Client: The target is a halobacterial output domain-containing protein from Halorussus: MNEDNTVQILATDPEDGTYRVTYSYPSDPPSIAVPLAIVEMTDSDVMDLRPLYEATEVDPDALDDLFRPTASGAVRECNVTFRYHGYEVTVKSYGRIVIRETVFQ

The starting design is a 77-residue minibinder: MSRRYFRLLAPGLTITPPAEDLDFETLMIIARVVEDPADGGFEIELSDEDDEEARRYIRFFRRYLRRRARRDDRRRR

Predicted structure:
Amino acid sequence: MNEDNTVQILATDPEDGTYRVTYSYPSDPPSIAVPLAIVEMTDSDVMDLRPLYEATEVDPDALDDLFRPTASGAVRECNVTFRYHGYEVTVKSYGRIVIRETVFQ
Amino acid sequence: MSRRYFRLLAPGLTITPPAEDLDFETLMIIARVVEDPADGGFEIELSDEDDEEARRYIRFFRRYLRRRARRDDRRRR
């Protein structure tokens, strides 16, 4: 099994269950990075996850296009938030992902 | 502090586009991220509901989504 990790969990905030994640941007797309981040957080097998297009309302190809630098090299400063495997996932610009546990107290 | 923004809200999906300089190409990509918007399953939230320019943007965006849904139906024939 080859373990080429394209994602890295930088920090967690125990007060609200937030994981700050980065990935190899822009060479790797967010549609790949999001499932890998979930795998890293849960110590699960990526082959056991449902793909984004089945499990979310997000079109993964469009997600990747939104965050790809433009022809002029500019980066769109967007946030896309969706639920995936019981987490609230926010894809941000410049290769950042914020994943939050949706526990209410 | 008054900051202009709008948000696209759908079940299980929130998109916050760039606050300024929203161009046509970006709008079309955002429309693709919203997989199956044809039945009006999304809302657009404005920071200033009296902002007529933002309202015009939103009308064009909604019109585009309706046209895309019709093209998708024709391609299935």

How does it sit?

Consultant: Every structure and binding effect here is a computed prediction, not a measurement. The binder's second strand pairs with a target strand: T14 and T16 make backbone hydrogen bonds to target T81 and N79, while I15 and P18 rest on target V80 and C78. Along the binder's first helix, E25 and T26 engage target R76, I29 and I30 touch target L66, R32 forms a salt bridge with target D65, and V33 bonds to the backbone of target D59. Binder E35, in the following loop, lies near that same aspartate.

Client: Taking the best design so far as the template each time, what do the binder replacements I15L and R32I do?

Consultant: They are predicted to destabilize the complex, and no reliable pose emerges. Isoleucine cannot keep the salt bridge to target D65, and leucine may fit target V80 differently, but their effects cannot be separated.

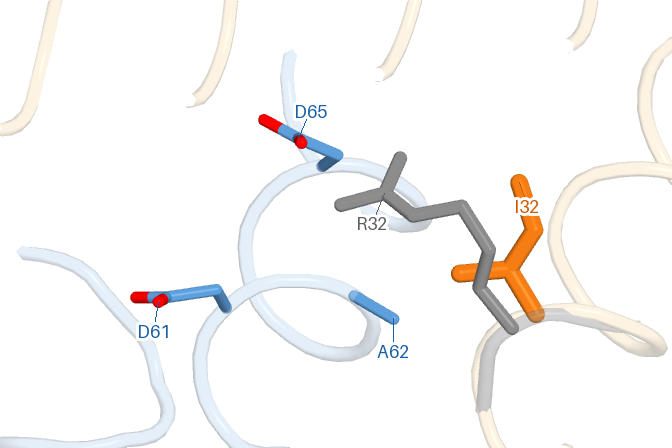
R32I beside target D61, A62 and D65, with the old side chain gray, the new one orange and target residues blue. Each close-up shows one of several predicted models, with close polar atoms joined by dashes; a bond that most other predictions lack is treated as absent in the text.

Client: And E35K?

Consultant: This design scores above the start and becomes the template. Glutamate put a negative charge near target D59. Lysine hydrogen-bonds to the backbone of target Y53 and T56, lies against Y53 and E57, and pairs backbones with E57. A long, positive side chain probably suits this acidic patch.

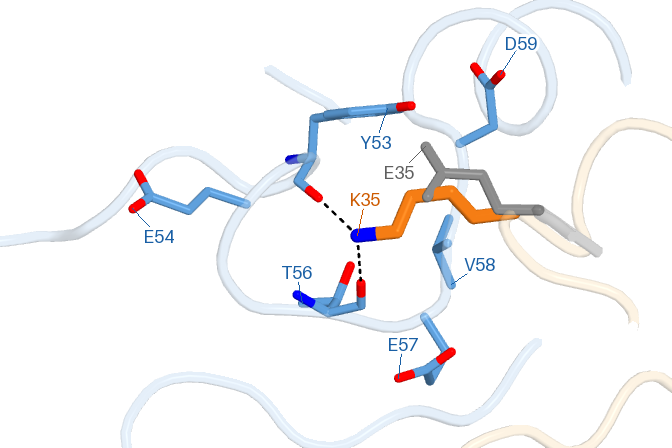
E35K among target Y53, E54, T56, E57, V58 and D59.

Client: What about P18D?

Consultant: It scores level with the template, which stays. Proline's packing on target R76 and C78 gives way to packing and a backbone hydrogen bond with target E77, apparently an even trade.

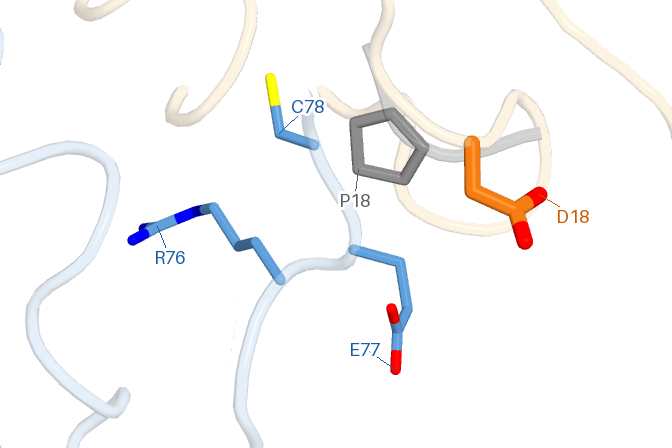
P18D near target R76, E77 and C78.

Client: L13M, P18M and I30G together?

Consultant: The design scores far below the template and has no dependable pose. Glycine removes the side chain that met target L66 and may loosen the helix, though either methionine could contribute.

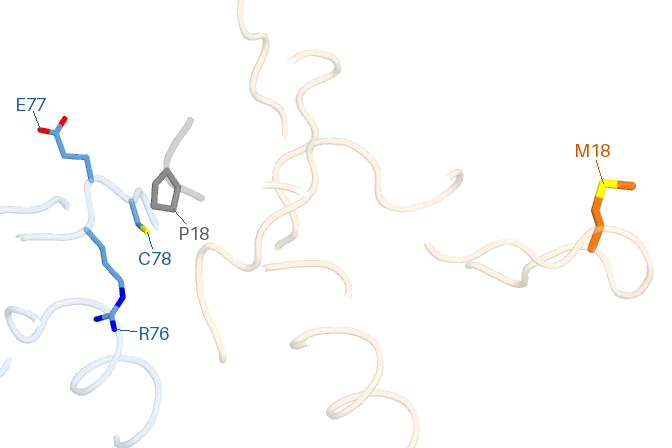
P18M near target R76, E77 and C78, with the variant laid onto the earlier pose.

Client: How does F24P fare?

Consultant: It is predicted to stabilize the complex and is carried forward. Neither residue touches the target steadily, so the effect may be indirect, perhaps through proline shaping the start of the helix. Binder L13 gains packing on target E57, while I30 loses it on target L66.

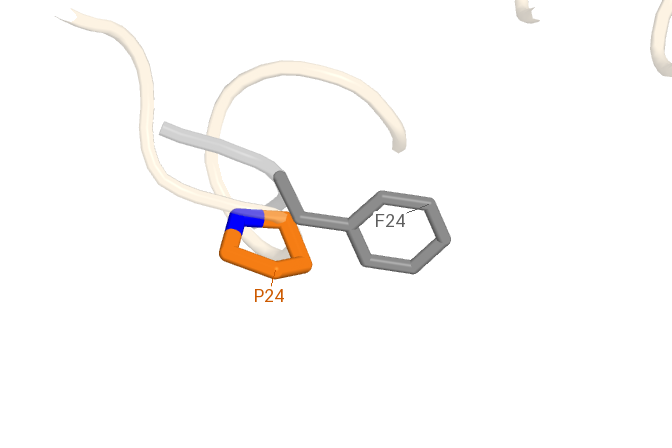
F24P, with no target residue close enough to draw.

Client: P17V with V33A?

Consultant: The pair scores above the template, and both are kept. Valine packs on target C78, which proline only grazed. Alanine retains the backbone bond to target D59 but gives up target A62, now touched by binder I29. Binder P18 shifts to target E77, D21 meets target R76, and K35 loses its backbone pairing with target E57. Either replacement could drive the gain.

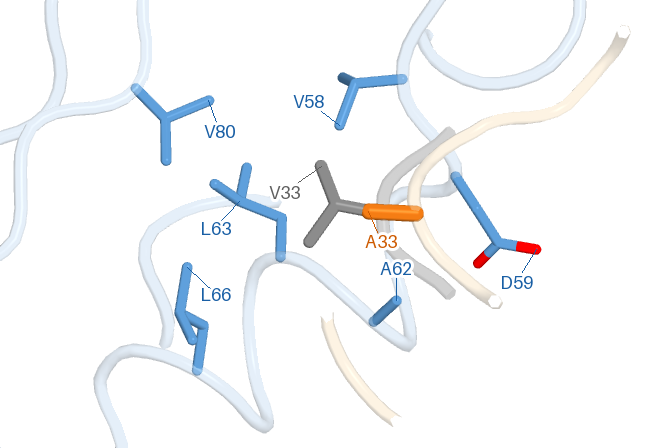
V33A among target V58, D59, A62, L63, L66 and V80.

Client: What happens with P18A, I30N and R32Q?

Consultant: This design falls below the template. Alanine bonds to the backbone of target E77, and position 30 stays marginal to target L66. Glutamine loses the salt bridge to target D65 and the packing on A62, a plausible but unisolated cause.

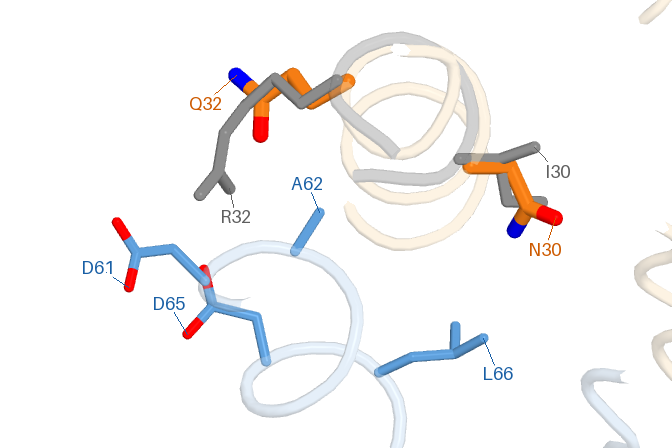
R32Q and I30N near target D61, A62, D65 and L66.

Client: And I29F, R32H and K35D?

Consultant: Together they are predicted to destabilize the complex greatly. Phenylalanine keeps target D65 and L66 and trades A62 for R76. Histidine drops the salt bridge. Aspartate loses lysine's hydrogen bonds and returns negative charge to the acidic patch. The costs may add up.

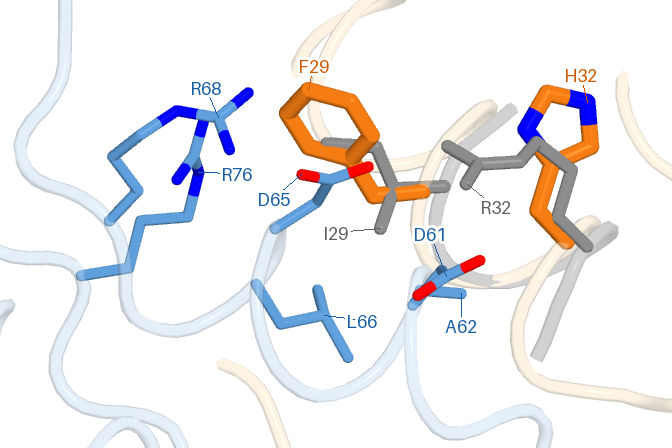
I29F and R32H near target D61, A62, D65, L66, R68 and R76.

Client: S2F with L27V?

Consultant: The design scores about the same, so neither is kept. These positions have no steady target contact before or after.

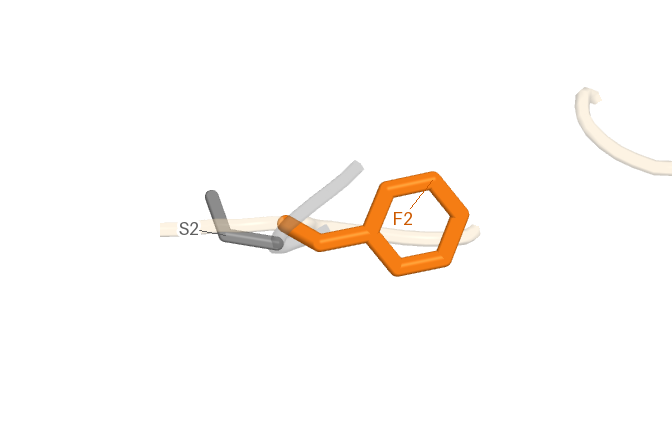
S2F, with no target residue within drawing range.

Client: What of R3H and I30P?

Consultant: They score far below the template, with no trustworthy pose. Binder R3 had a salt bridge to target E77 that mostly neutral histidine is unlikely to keep. I30 only brushed target L66, but proline there could break the helix.

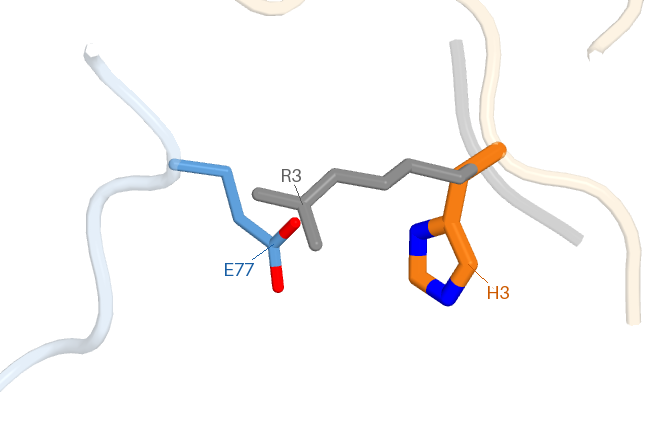
R3H beside target E77.

Client: L13G, T16I and K35L?

Consultant: A large destabilization is predicted. Glycine gives up packing on target E57 and V58, while isoleucine preserves the backbone bond to target N79. Leucine at 35 packs on target E57 and V58 and bonds to E57's backbone, but lacks lysine's charge and its hydrogen bonds to target Y53 and T56. Positions 13 and 35 are the likelier causes.

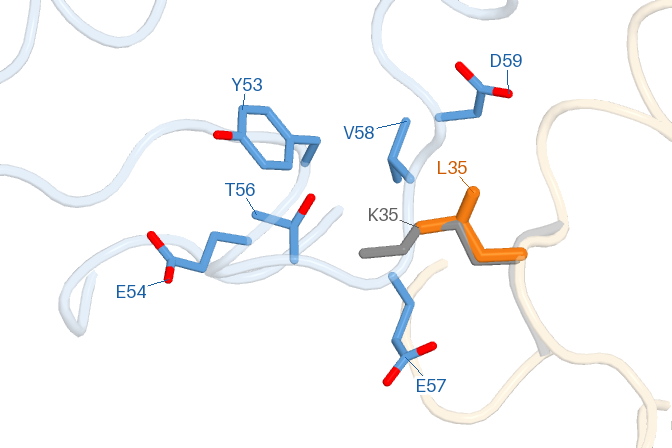
K35L among target Y53, E54, T56, E57, V58 and D59.

Client: How about S2F, D50E and I58V in the binder?

Consultant: This design scores above the template and replaces it. None of these positions contacts the target steadily, so the contacts do not explain the gain.

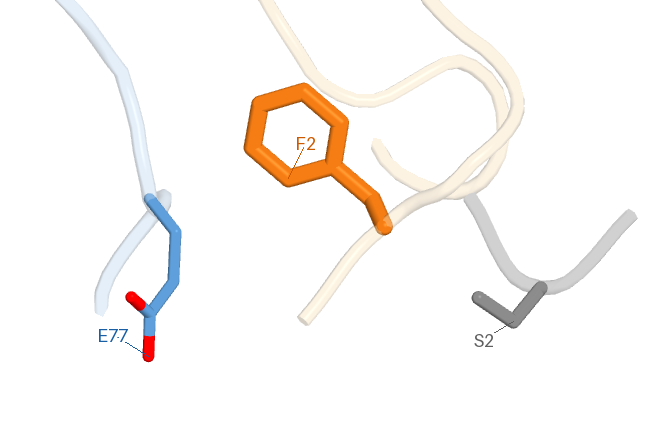
S2F near target E77, with the old binder laid onto the new pose.

Client: What does P18D do on this template?

Consultant: It is predicted to leave stability about unchanged and is not kept. Packing on target E77 becomes a backbone hydrogen bond, and binder F2 reaches target C78 and N79, without evident benefit.

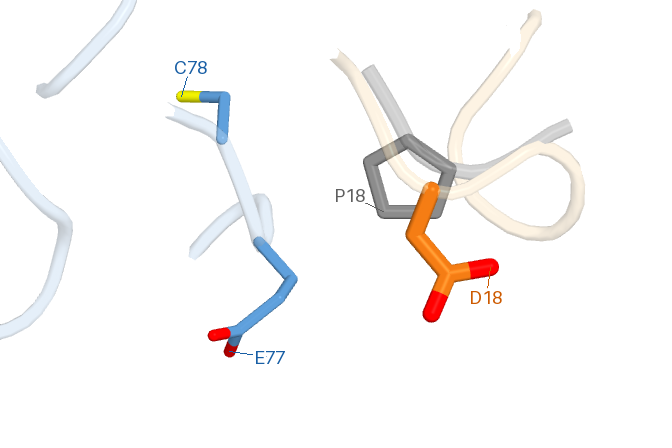
P18D beside target E77 and C78.

Client: I15L, T26V and R32A?

Consultant: These score below the template. Leucine keeps target V80 and adds L66. However, valine can only pack on target R76, where threonine made a hydrogen bond, and alanine loses the salt bridge to target D65. The lost polar contacts may outweigh the added packing.

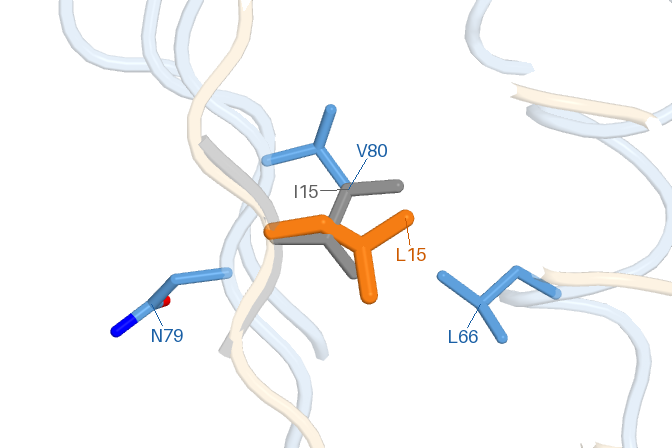
I15L near target L66, N79 and V80.

Client: A38E?

Consultant: The design scores on a par with the template, which remains. Neither side chain holds a target contact from this loop.

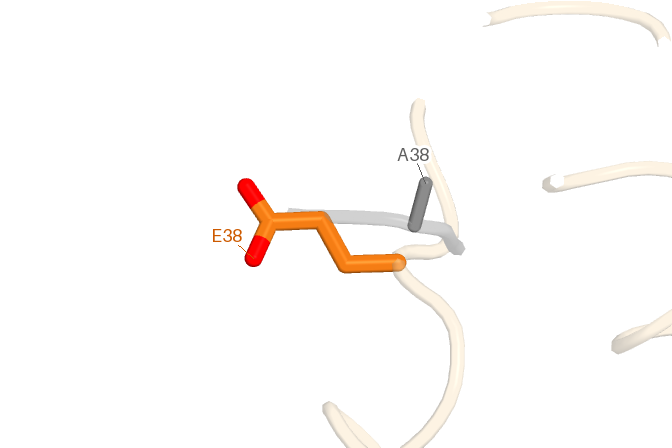
A38E, with no target residue near enough to show.

Client: D36A?

Consultant: No appreciable change is predicted, so the aspartate stays. Although it adjoins binder K35, neither it nor alanine steadily engages the target.

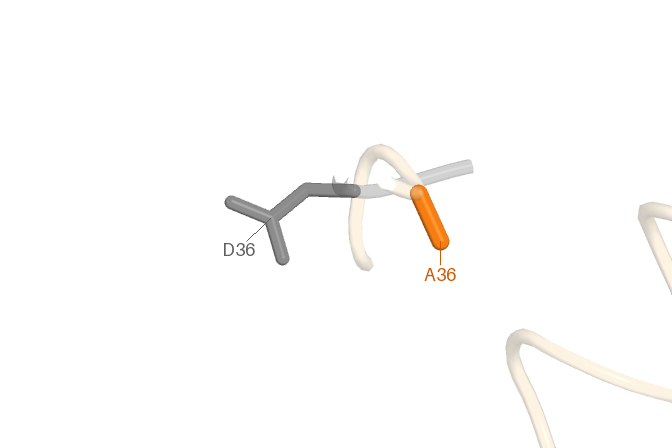
D36A, with no target residue in drawing range.

Client: And F2L?

Consultant: It scores alongside the template and is not adopted. Neither residue has a lasting target contact, and the aromatic ring seems dispensable.

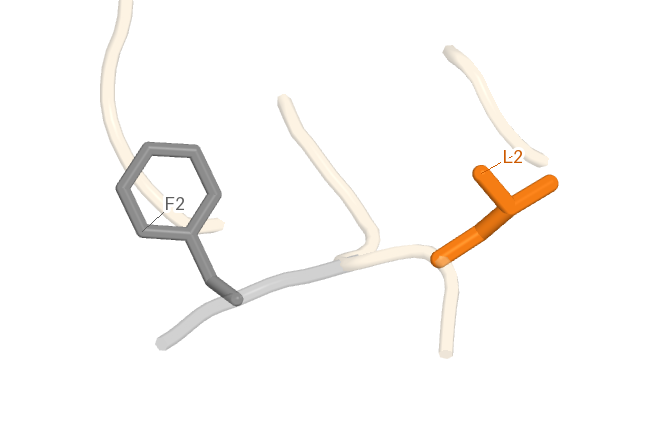
F2L, with the old binder laid onto the new pose and no target residue close enough to draw.

Client: What about P18L?

Consultant: Predicted stability holds about even, and proline stays. Leucine keeps the packing on target E77 and adds a backbone bond to it. Like aspartate, it has the backbone NH that proline lacks, yet that brings no clear advantage.

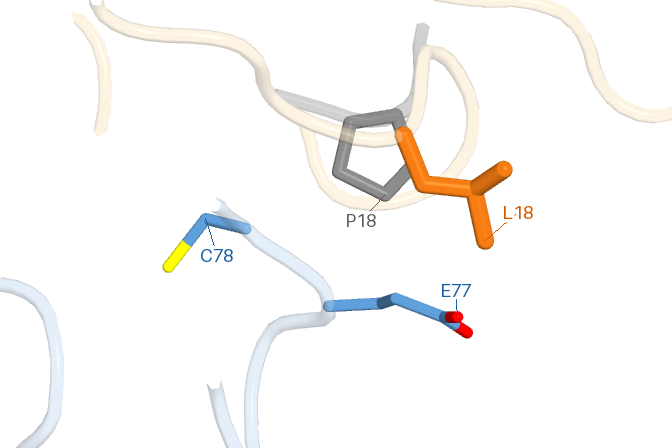
P18L beside target E77 and C78.

Client: Which design is best overall?

Consultant: The one carrying S2F, P17V, F24P, V33A, E35K, D50E and I58V. It scores far above the start, with a confidently predicted interface: MFRRYFRLLAPGLTITVPAEDLDPETLMIIARAVKDPADGGFEIELSDEEDEEARRYVRFFRRYLRRRARRDDRRRR

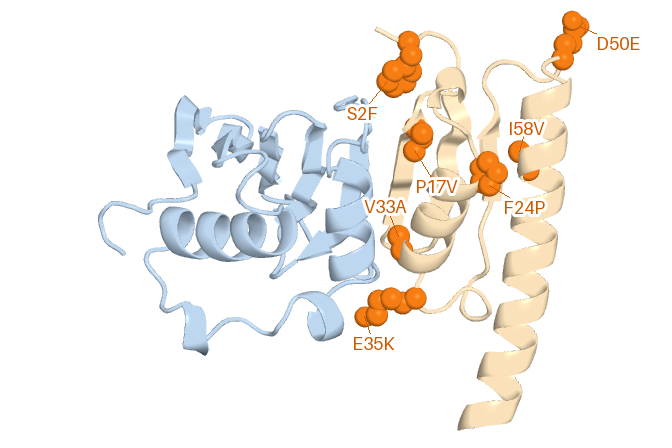
The whole final complex, target pale blue and binder pale orange, with side chains that differ from the start as orange spheres.

Client: What does this target want from a binder?

Consultant: The predictions favor a strand that pairs with target N79 and T81 through the backbone at binder positions 16 and 14, with hydrophobic L13, I15 and V17 covering target V58, V80 and C78. Binder position 18 accepts proline, aspartate or leucine.

In the helix, they favor proline at 24, a hydrogen-bonding T26 for target R76, an aliphatic I29 against target A62, D65 and L66, and R32 opposite target D65. A small residue at 33 suffices for the backbone bond to target D59. The clearest side-chain preference is lysine at 35, reaching the backbone of target Y53 and T56 beside acidic E57 and D59.

The predictions argue against an acidic residue at 35. They also discourage losing R32, glycine at 13, and glycine or proline at 30, though those warnings come only from combined replacements.